# Shaping a nanobody against a bacterial SDR oxidoreductase

The binder covers a patch of β-strands, flanked by loops and a helix, on a bacterial NAD(P)-dependent oxidoreductase of the SDR family. The target sequence may represent just one domain.

Target: MNAPSRTAIITGAGSGVGRAAALALHSEGYAVTLAGRREKTLEETATLASSSGERTLVIPTDVTDAGSVRKPV

Starting nanobody: QVQLVESGGALVQPGGSLRLSCAASGFTISNLAARWYRQAPGKEREWVAGMNEDGDLTSYEDSVKGRFTISRDDARNTVYLQMNSLKPEDTAVYYCNVRRGRNYWGQGTQVTVSS

In silico complex, binder last:
Amino acid sequence: MNAPSRTAIITGAGSGVGRAAALALHSEGYAVTLAGRREKTLEETATLASSSGERTLVIPTDVTDAGSVRKPV
Amino acid sequence: QVQLVESGGALVQPGGSLRLSCAASGFTISNLAARWYRQAPGKEREWVAGMNEDGDLTSYEDSVKGRFTISRDDARNTVYLQMNSLKPEDTAVYYCNVRRGRNYWGQGTQVTVSS
């Protein structure tokens, strides 16, 4: 199957208006790239869009401390 | 032990091309999302390119769109970043990222674009 022809990058996709826009576009058949600060909230949006993760890509932008040391709260 | 190792960074002239490699060991990268980030001196690490688990969605930051291509070779357990038409603004350490329950990062490979 060819790559989807309708794609969008949504910023702030982890909550609020960005999440709602991402879900609406995904329900219309778009492939959506979900960008935002917190990976967990972006993953929540991806799961809400599709349980299998179909046509989603999660892109966290706050990666300065990812996977190295315990972060301060 | 799980490890990602980037390679392929070099000094190149503007307009040049490089292919970066990110080889995984200790786990299989097929069906995992993969991403490239970069960090220039004094700047925050920024997203460059990404590919979803199935490989049917790739996405790029605006400044590299049309010049950079992310790909994955499952037989070699390796993610690539093909970089064409390189500009001085592309100078940075490039990092590979793969998520498998948690995020894994390589140590980075230096790309320098200078005349």

Numbering runs sequentially along each chain, without an antibody numbering scheme. Residues belong to the nanobody unless identified as the target's. All structures and binding changes here are computed by a model; none is measured. Each variant is built on, and compared with, the baseline: the best design so far.

## 1. G50Y, L57W, R102E

In CDR2, Gly50 grazes target Leu57 and Ile59, while Leu57 rests against target Ala31, Thr56 and Leu57. Arg102 in CDR3 has no lasting contact. What happens with two aromatic rings and a charge reversal?

The variant is far less likely to bind, by the model, which cannot place it confidently. The rings may crowd the target's strands, though the reversed charge could also contribute.

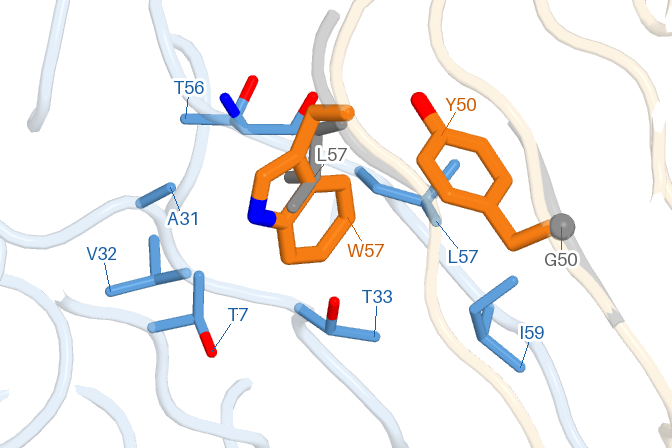
L57W and G50Y, overlaid on the earlier pose near target Ala31, Leu57 and Ile59, with old side chains gray, new ones orange and target residues blue. Dashes in these pictures mark polar contacts in a single prediction; some don't hold up in repeat predictions, and the text doesn't count them.

## 2. L57F, S59H, R102K

Beside Leu57's strand contacts, CDR2's Ser59 hydrogen-bonds to target Thr33. How do rings at both positions fare if the free position 102 stays positive?

They are predicted to diminish binding sharply, and no reliable pose emerges. Since R102K is conservative, bulk in CDR2 is the likelier cause.

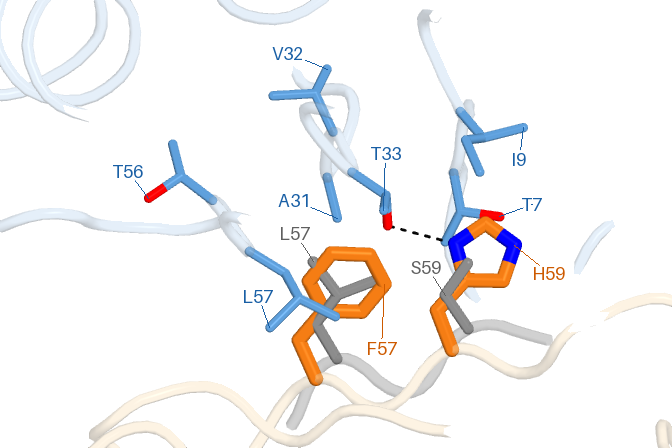
L57F and S59H near target Ala31, Thr33 and Leu57.

## 3. D54K, T58I, R99K

Asp54 and Thr58 in CDR2 make no consistent contact. Arg99 in CDR3 forms salt bridges with Glu39 and Glu43 on the target's helix. What follows from changing all three?

The combination is predicted to boost binding and becomes the baseline. Lys99 keeps the salt bridges, Lys54 brushes target Ser52 and Glu54, and Ile58 stays clear. Leu57 now also reaches target Val32. Replacing an acid with a base near target Glu54 may help, but no change is isolated.

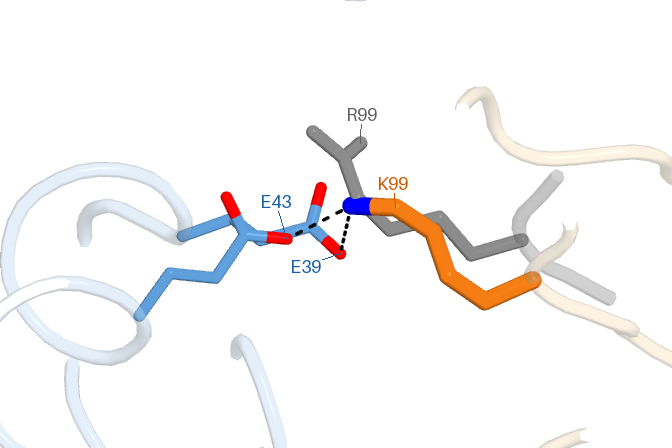
R99K beside target Glu39 and Glu43.

## 4. N52G, L57F, K99Y

Asn52 in CDR2 hydrogen-bonds to the backbone of target Thr56 and leans on target Leu57. The nanobody's Leu57 lies against the strands, and Lys99 pairs with the helix glutamates. How does the interface respond to glycine and two aromatics?

Predicted binding drops steeply, leaving no dependable pose. Glycine lacks the hydrogen-bonding side chain and tyrosine lacks the charge, so several supports probably go at once.

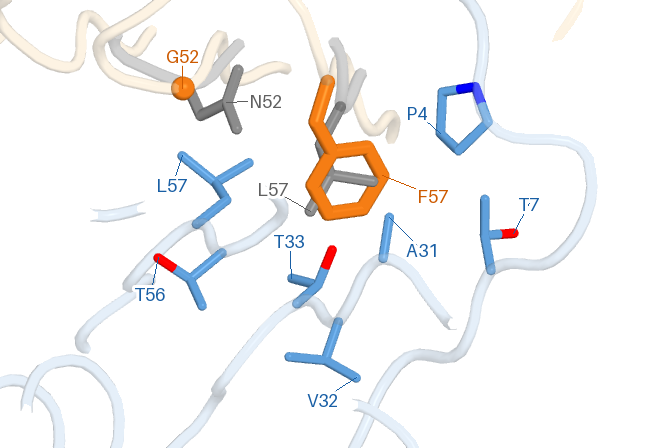
L57F and N52G near target Ala31, Thr56 and Leu57.

## 5. N52V, N103R

Asn52 bonds to target Thr56's backbone, and Asn103 in CDR3 to target Glu39. Can valine and arginine take over?

By the model, this variant is much less likely to bind, and its placement is uncertain. Arginine could in principle pair with glutamate, whereas valine's side chain cannot hydrogen-bond, which casts suspicion on N52V.

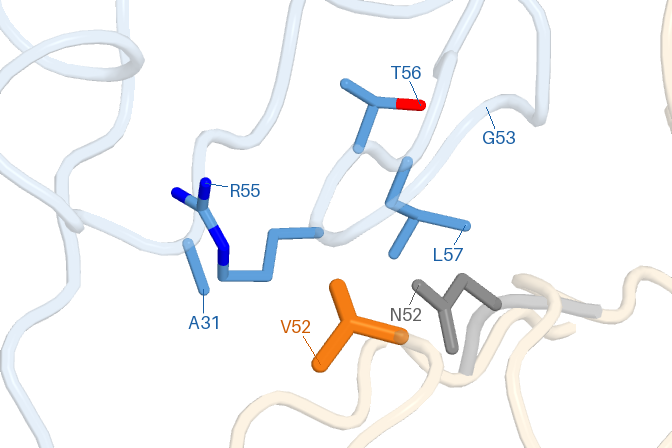
N52V near target Thr56 and Leu57.

## 6. N52R, L57D

Asn52 and Leu57 both touch target Thr56 and Leu57. What do charges do here?

The pair is predicted to diminish binding greatly, with no convincing pose. Aspartate is costly to bury against nonpolar groups, and arginine may be too long to reproduce asparagine's bond.

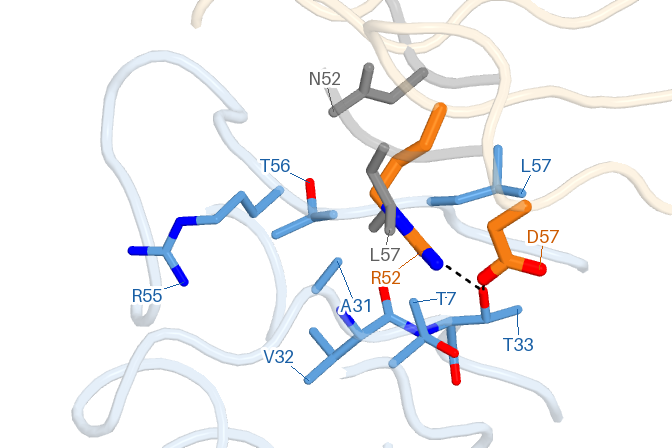
N52R and L57D near target Ala31, Thr56 and Leu57.

## 7. L57I, K99H, N103L

Leu57 sits on the strands, Lys99 pairs with target Glu39 and Glu43, and Asn103 bonds to that same Glu39. What comes of a leucine isomer and a less polar CDR3?

The model rates binding far less likely, and the pose shifts. Ile57 retains leucine's contacts and adds target Arg55, but His99 only grazes target Glu39, and Leu103 meets target Pro60. Histidine is mostly uncharged, so lost salt bridges are a plausible cause.

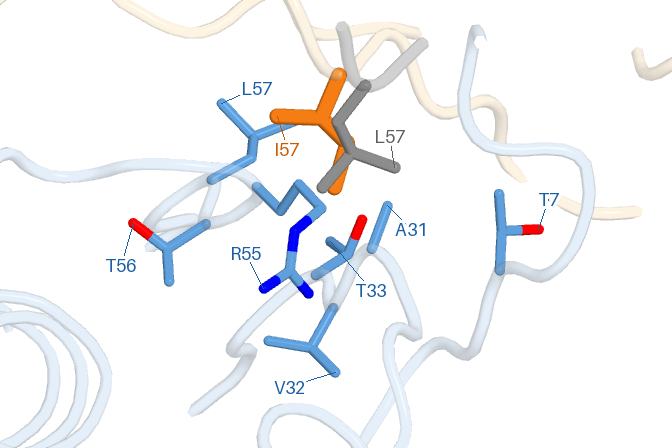
L57I near target Ala31, Val32, Arg55 and Leu57.

## 8. K99R, N103Q

Lys99 and Asn103 both engage target Glu39, with Lys99 also reaching target Glu43. What if they grow but keep their chemistry?

Predicted binding holds about level, so the baseline stays. In a shifted pose, Arg99 hydrogen-bonds to target Thr47 and the backbone of target Glu43, while Gln103 bonds to both glutamates. Arg35 in CDR1 gains a salt bridge to target Glu43, and framework Tyr37 trades its bond to target Pro60 for one to target Glu39. Gains and losses seem to cancel.

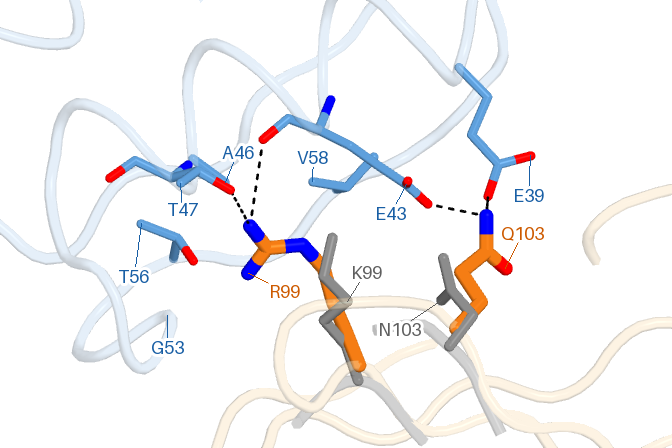
K99R and N103Q near target Glu39, Glu43 and Thr47, with the old binder overlaid on the new pose.

## 9. D56H, S59D

Asp56 in CDR2 lies against target Arg55, and Ser59 bonds to target Thr33. What does relocating the negative charge do?

It is predicted to diminish binding. Asp59 keeps the bond and adds target Ile9, but His56 only skims target Glu54 and Arg55, and Leu57 exchanges target Val32 for Arg55. An acid probably suits an arginine neighbour better than an isoleucine.

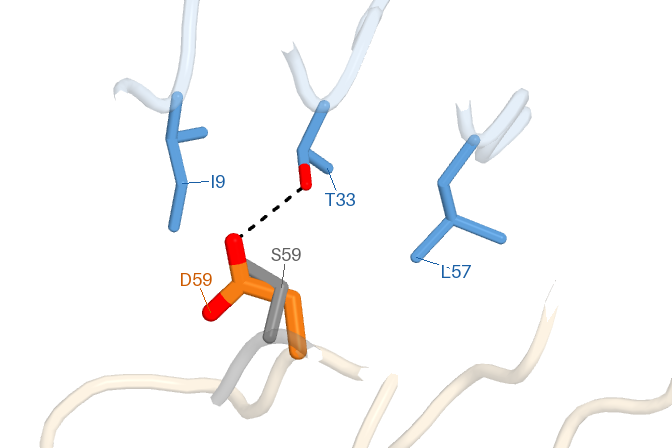
S59D near target Ile9 and Thr33.

## 10. R35V, N52W, S59M

Arg35 forms a salt bridge with target Glu39, bonds to target Val58's backbone and touches target Ile59. Asn52 and Ser59 bond to target Thr56 and Thr33. How do hydrophobic replacements compare?

This variant is far less likely to bind, by the model, and finds no settled pose. Greasy side chains probably cannot replace the polar bonds along the strands.

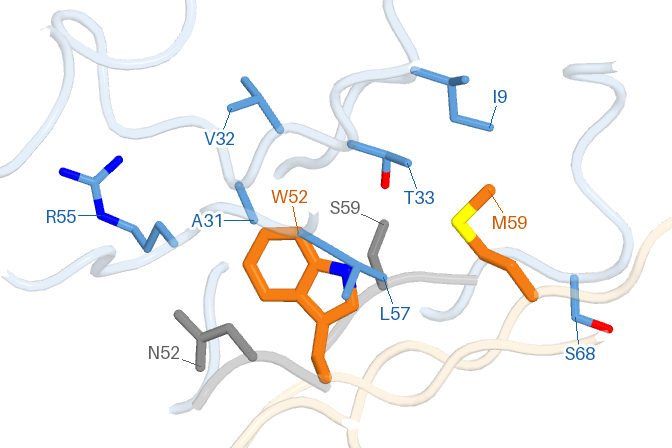
N52W and S59M near target Ile9, Thr33 and Leu57.

## 11. N52L, K99R, N103L

Asn52 bonds to target Thr56's backbone, while Lys99 and Asn103 face the helix glutamates. What happens with two leucines and an arginine?

The prediction is essentially unchanged, and the baseline stands. The nanobody adopts a different pose: Leu52 nestles against target Ala31 and Leu57, Arg99 pairs with target Glu43 and bonds to target Thr47, and Leu103 rests on that glutamate. Asn52 can therefore be replaced, perhaps because the new arrangement compensates.

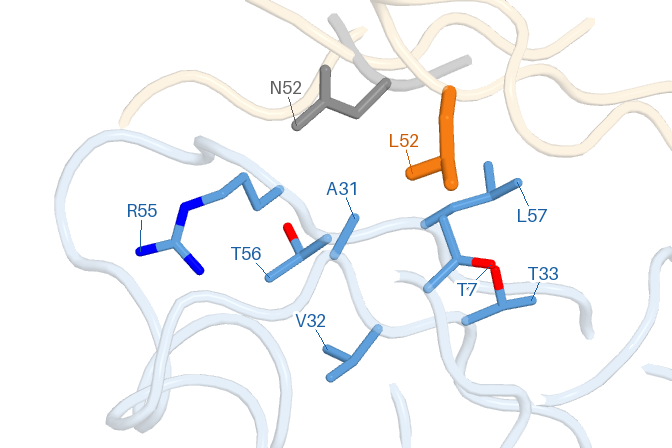
N52L near target Ala31 and Leu57.

## 12. R35G, N52K, I58R

Arg35 and Asn52 bond to the backbone of target Val58 and Thr56, respectively; Ile58 has no regular partner. What if the charge leaves CDR1 and CDR2 gains two?

A large fall in binding is predicted, without a trustworthy pose. Glycine removes the side chain reaching target Val58, and lysine may fit poorly at 52.

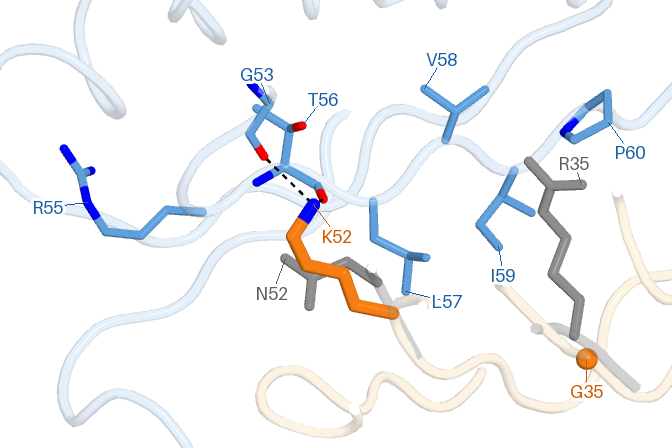
N52K and R35G near target Thr56, Val58 and Ile59.

## 13. R35K, N103H

Arg35 contacts target Glu39, Val58 and Ile59, and Asn103 bonds to the same glutamate. How do lysine and histidine fare?

The variant is more likely to bind, by the model, and both changes carry forward. Lys35 gives up the salt bridge but keeps the backbone bond and the contact with target Ile59. His103 both bonds to and presses against target Glu39. That closer fit may help, and this salt bridge appears dispensable.

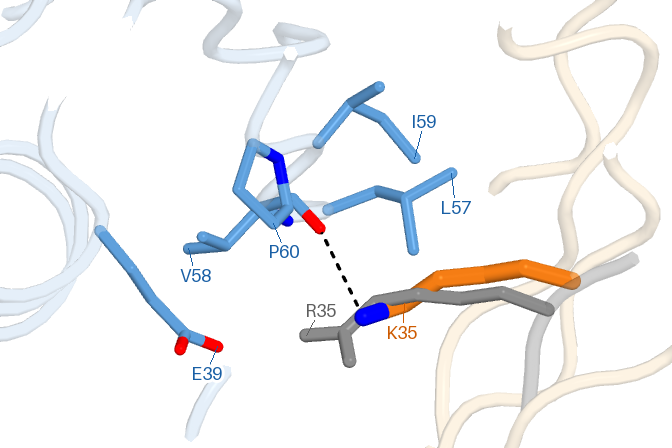
R35K near target Glu39, Val58 and Ile59.

## 14. S30R, G55Y

Neither Ser30 in CDR1 nor Gly55 in CDR2 consistently touches the target. Do larger residues there make a difference?

They are predicted to boost binding and join the baseline. Neither Arg30 nor Tyr55 gains a stable partner, so contacts do not explain the result.

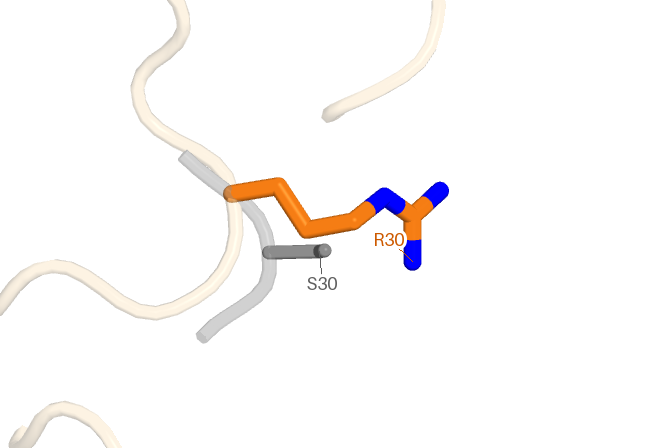
S30R, with no target residue close enough to draw.

## 15. N52S, S59N

Asn52 bonds to target Thr56's backbone, and Ser59 to target Thr33. Are these small polar residues interchangeable?

The swap is predicted to diminish binding markedly. Asn59 keeps its bond and touches target Ile9. Ser52 still meets target Leu57 but loses the backbone bond, probably because it is too short.

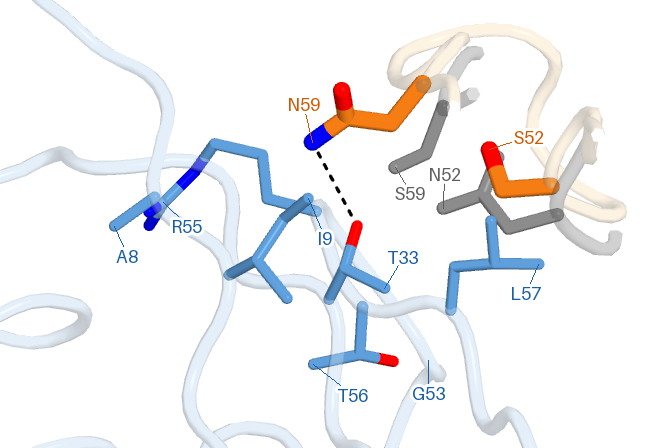
S59N and N52S near target Ile9, Thr33 and Thr56.

## 16. K35R, H103N

Lys35 bonds to target Val58's backbone, and His103 to target Glu39. What does restoring the starting residues do now?

The model sees little difference, and the baseline is kept. Arg35 and Asn103 make the same hydrogen bonds, without the original salt bridge. The earlier advantage of lysine and histidine may depend on the surrounding sequence.

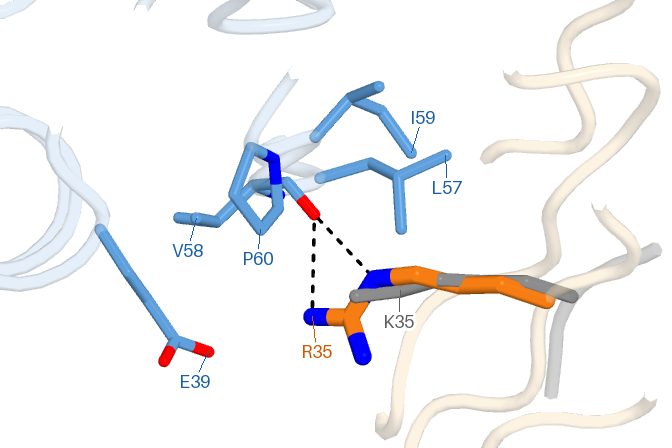
K35R near target Val58 and Ile59.

## 17. K35R, G50L, N52H

Lys35 and Asn52 bond to the target's backbone, and Gly50 lightly touches target Leu57. What results from enlarging all three?

Binding becomes far less likely, by the model, and no clear pose remains. Arg35 was just tolerated, which points to crowding by Leu50 or a poor fit for His52.

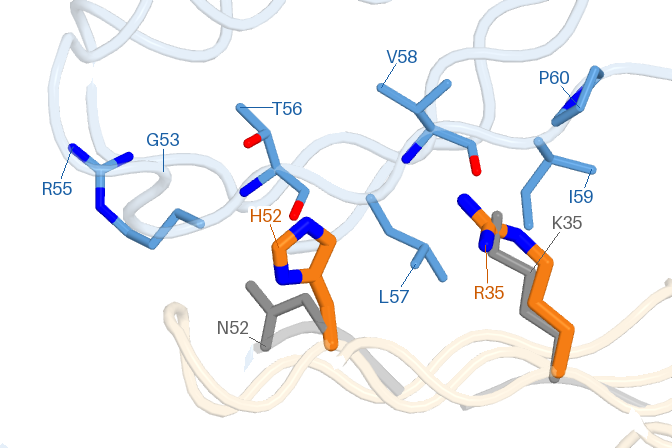
K35R and N52H, overlaid on the earlier pose near target Thr56, Leu57 and Val58.

## What this target wants

The best design is variant 14, carrying S30R, R35K, D54K, G55Y, T58I, R99K and N103H. It is predicted to bind far better than the start, with a confidently modelled interface.

Final nanobody: QVQLVESGGALVQPGGSLRLSCAASGFTIRNLAAKWYRQAPGKEREWVAGMNEKYDLISYEDSVKGRFTISRDDARNTVYLQMNSLKPEDTAVYYCNVKRGRHYWGQGTQVTVSS

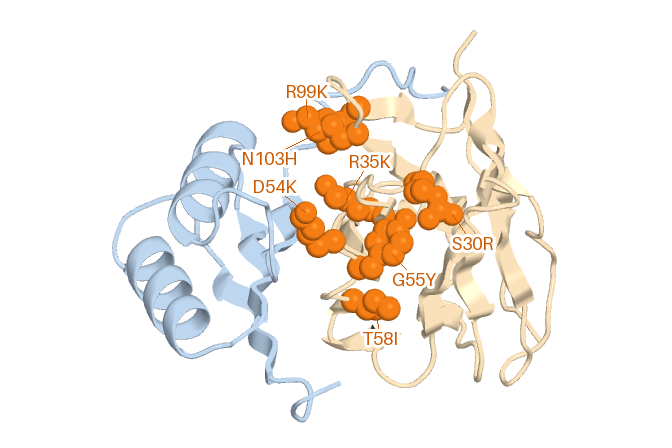
The final complex, with the target pale blue, the binder pale orange and side chains that differ from the start as orange spheres.

Along the strands, the predictions favor lysine or arginine at 35 and asparagine at 52 to bond to the target's backbone, leucine at 57 for nonpolar contact, and serine at 59 for target Thr33. At the acidic helix, they favor a positive residue at 99 and, in this pose, a hydrogen-bond donor at 103.

Around that core, Lys54 and Asp56 meet the target's Ser52–Arg55 loop, and Arg102 bonds to target Ser68. The framework, never varied, also contributes: Tyr37, Arg45 and Trp105 gather around target Val63, and Trp47 covers target Ile9, Thr33 and Ile59.

The predictions argue against bulk at 50, 57 or 59, acids at 57 or 59, and removing the charge at 35 or 99. Position 52 tolerated only leucine as a substitute, in a different pose. Because every variant combined changes, these preferences are inferred from patterns across the trials.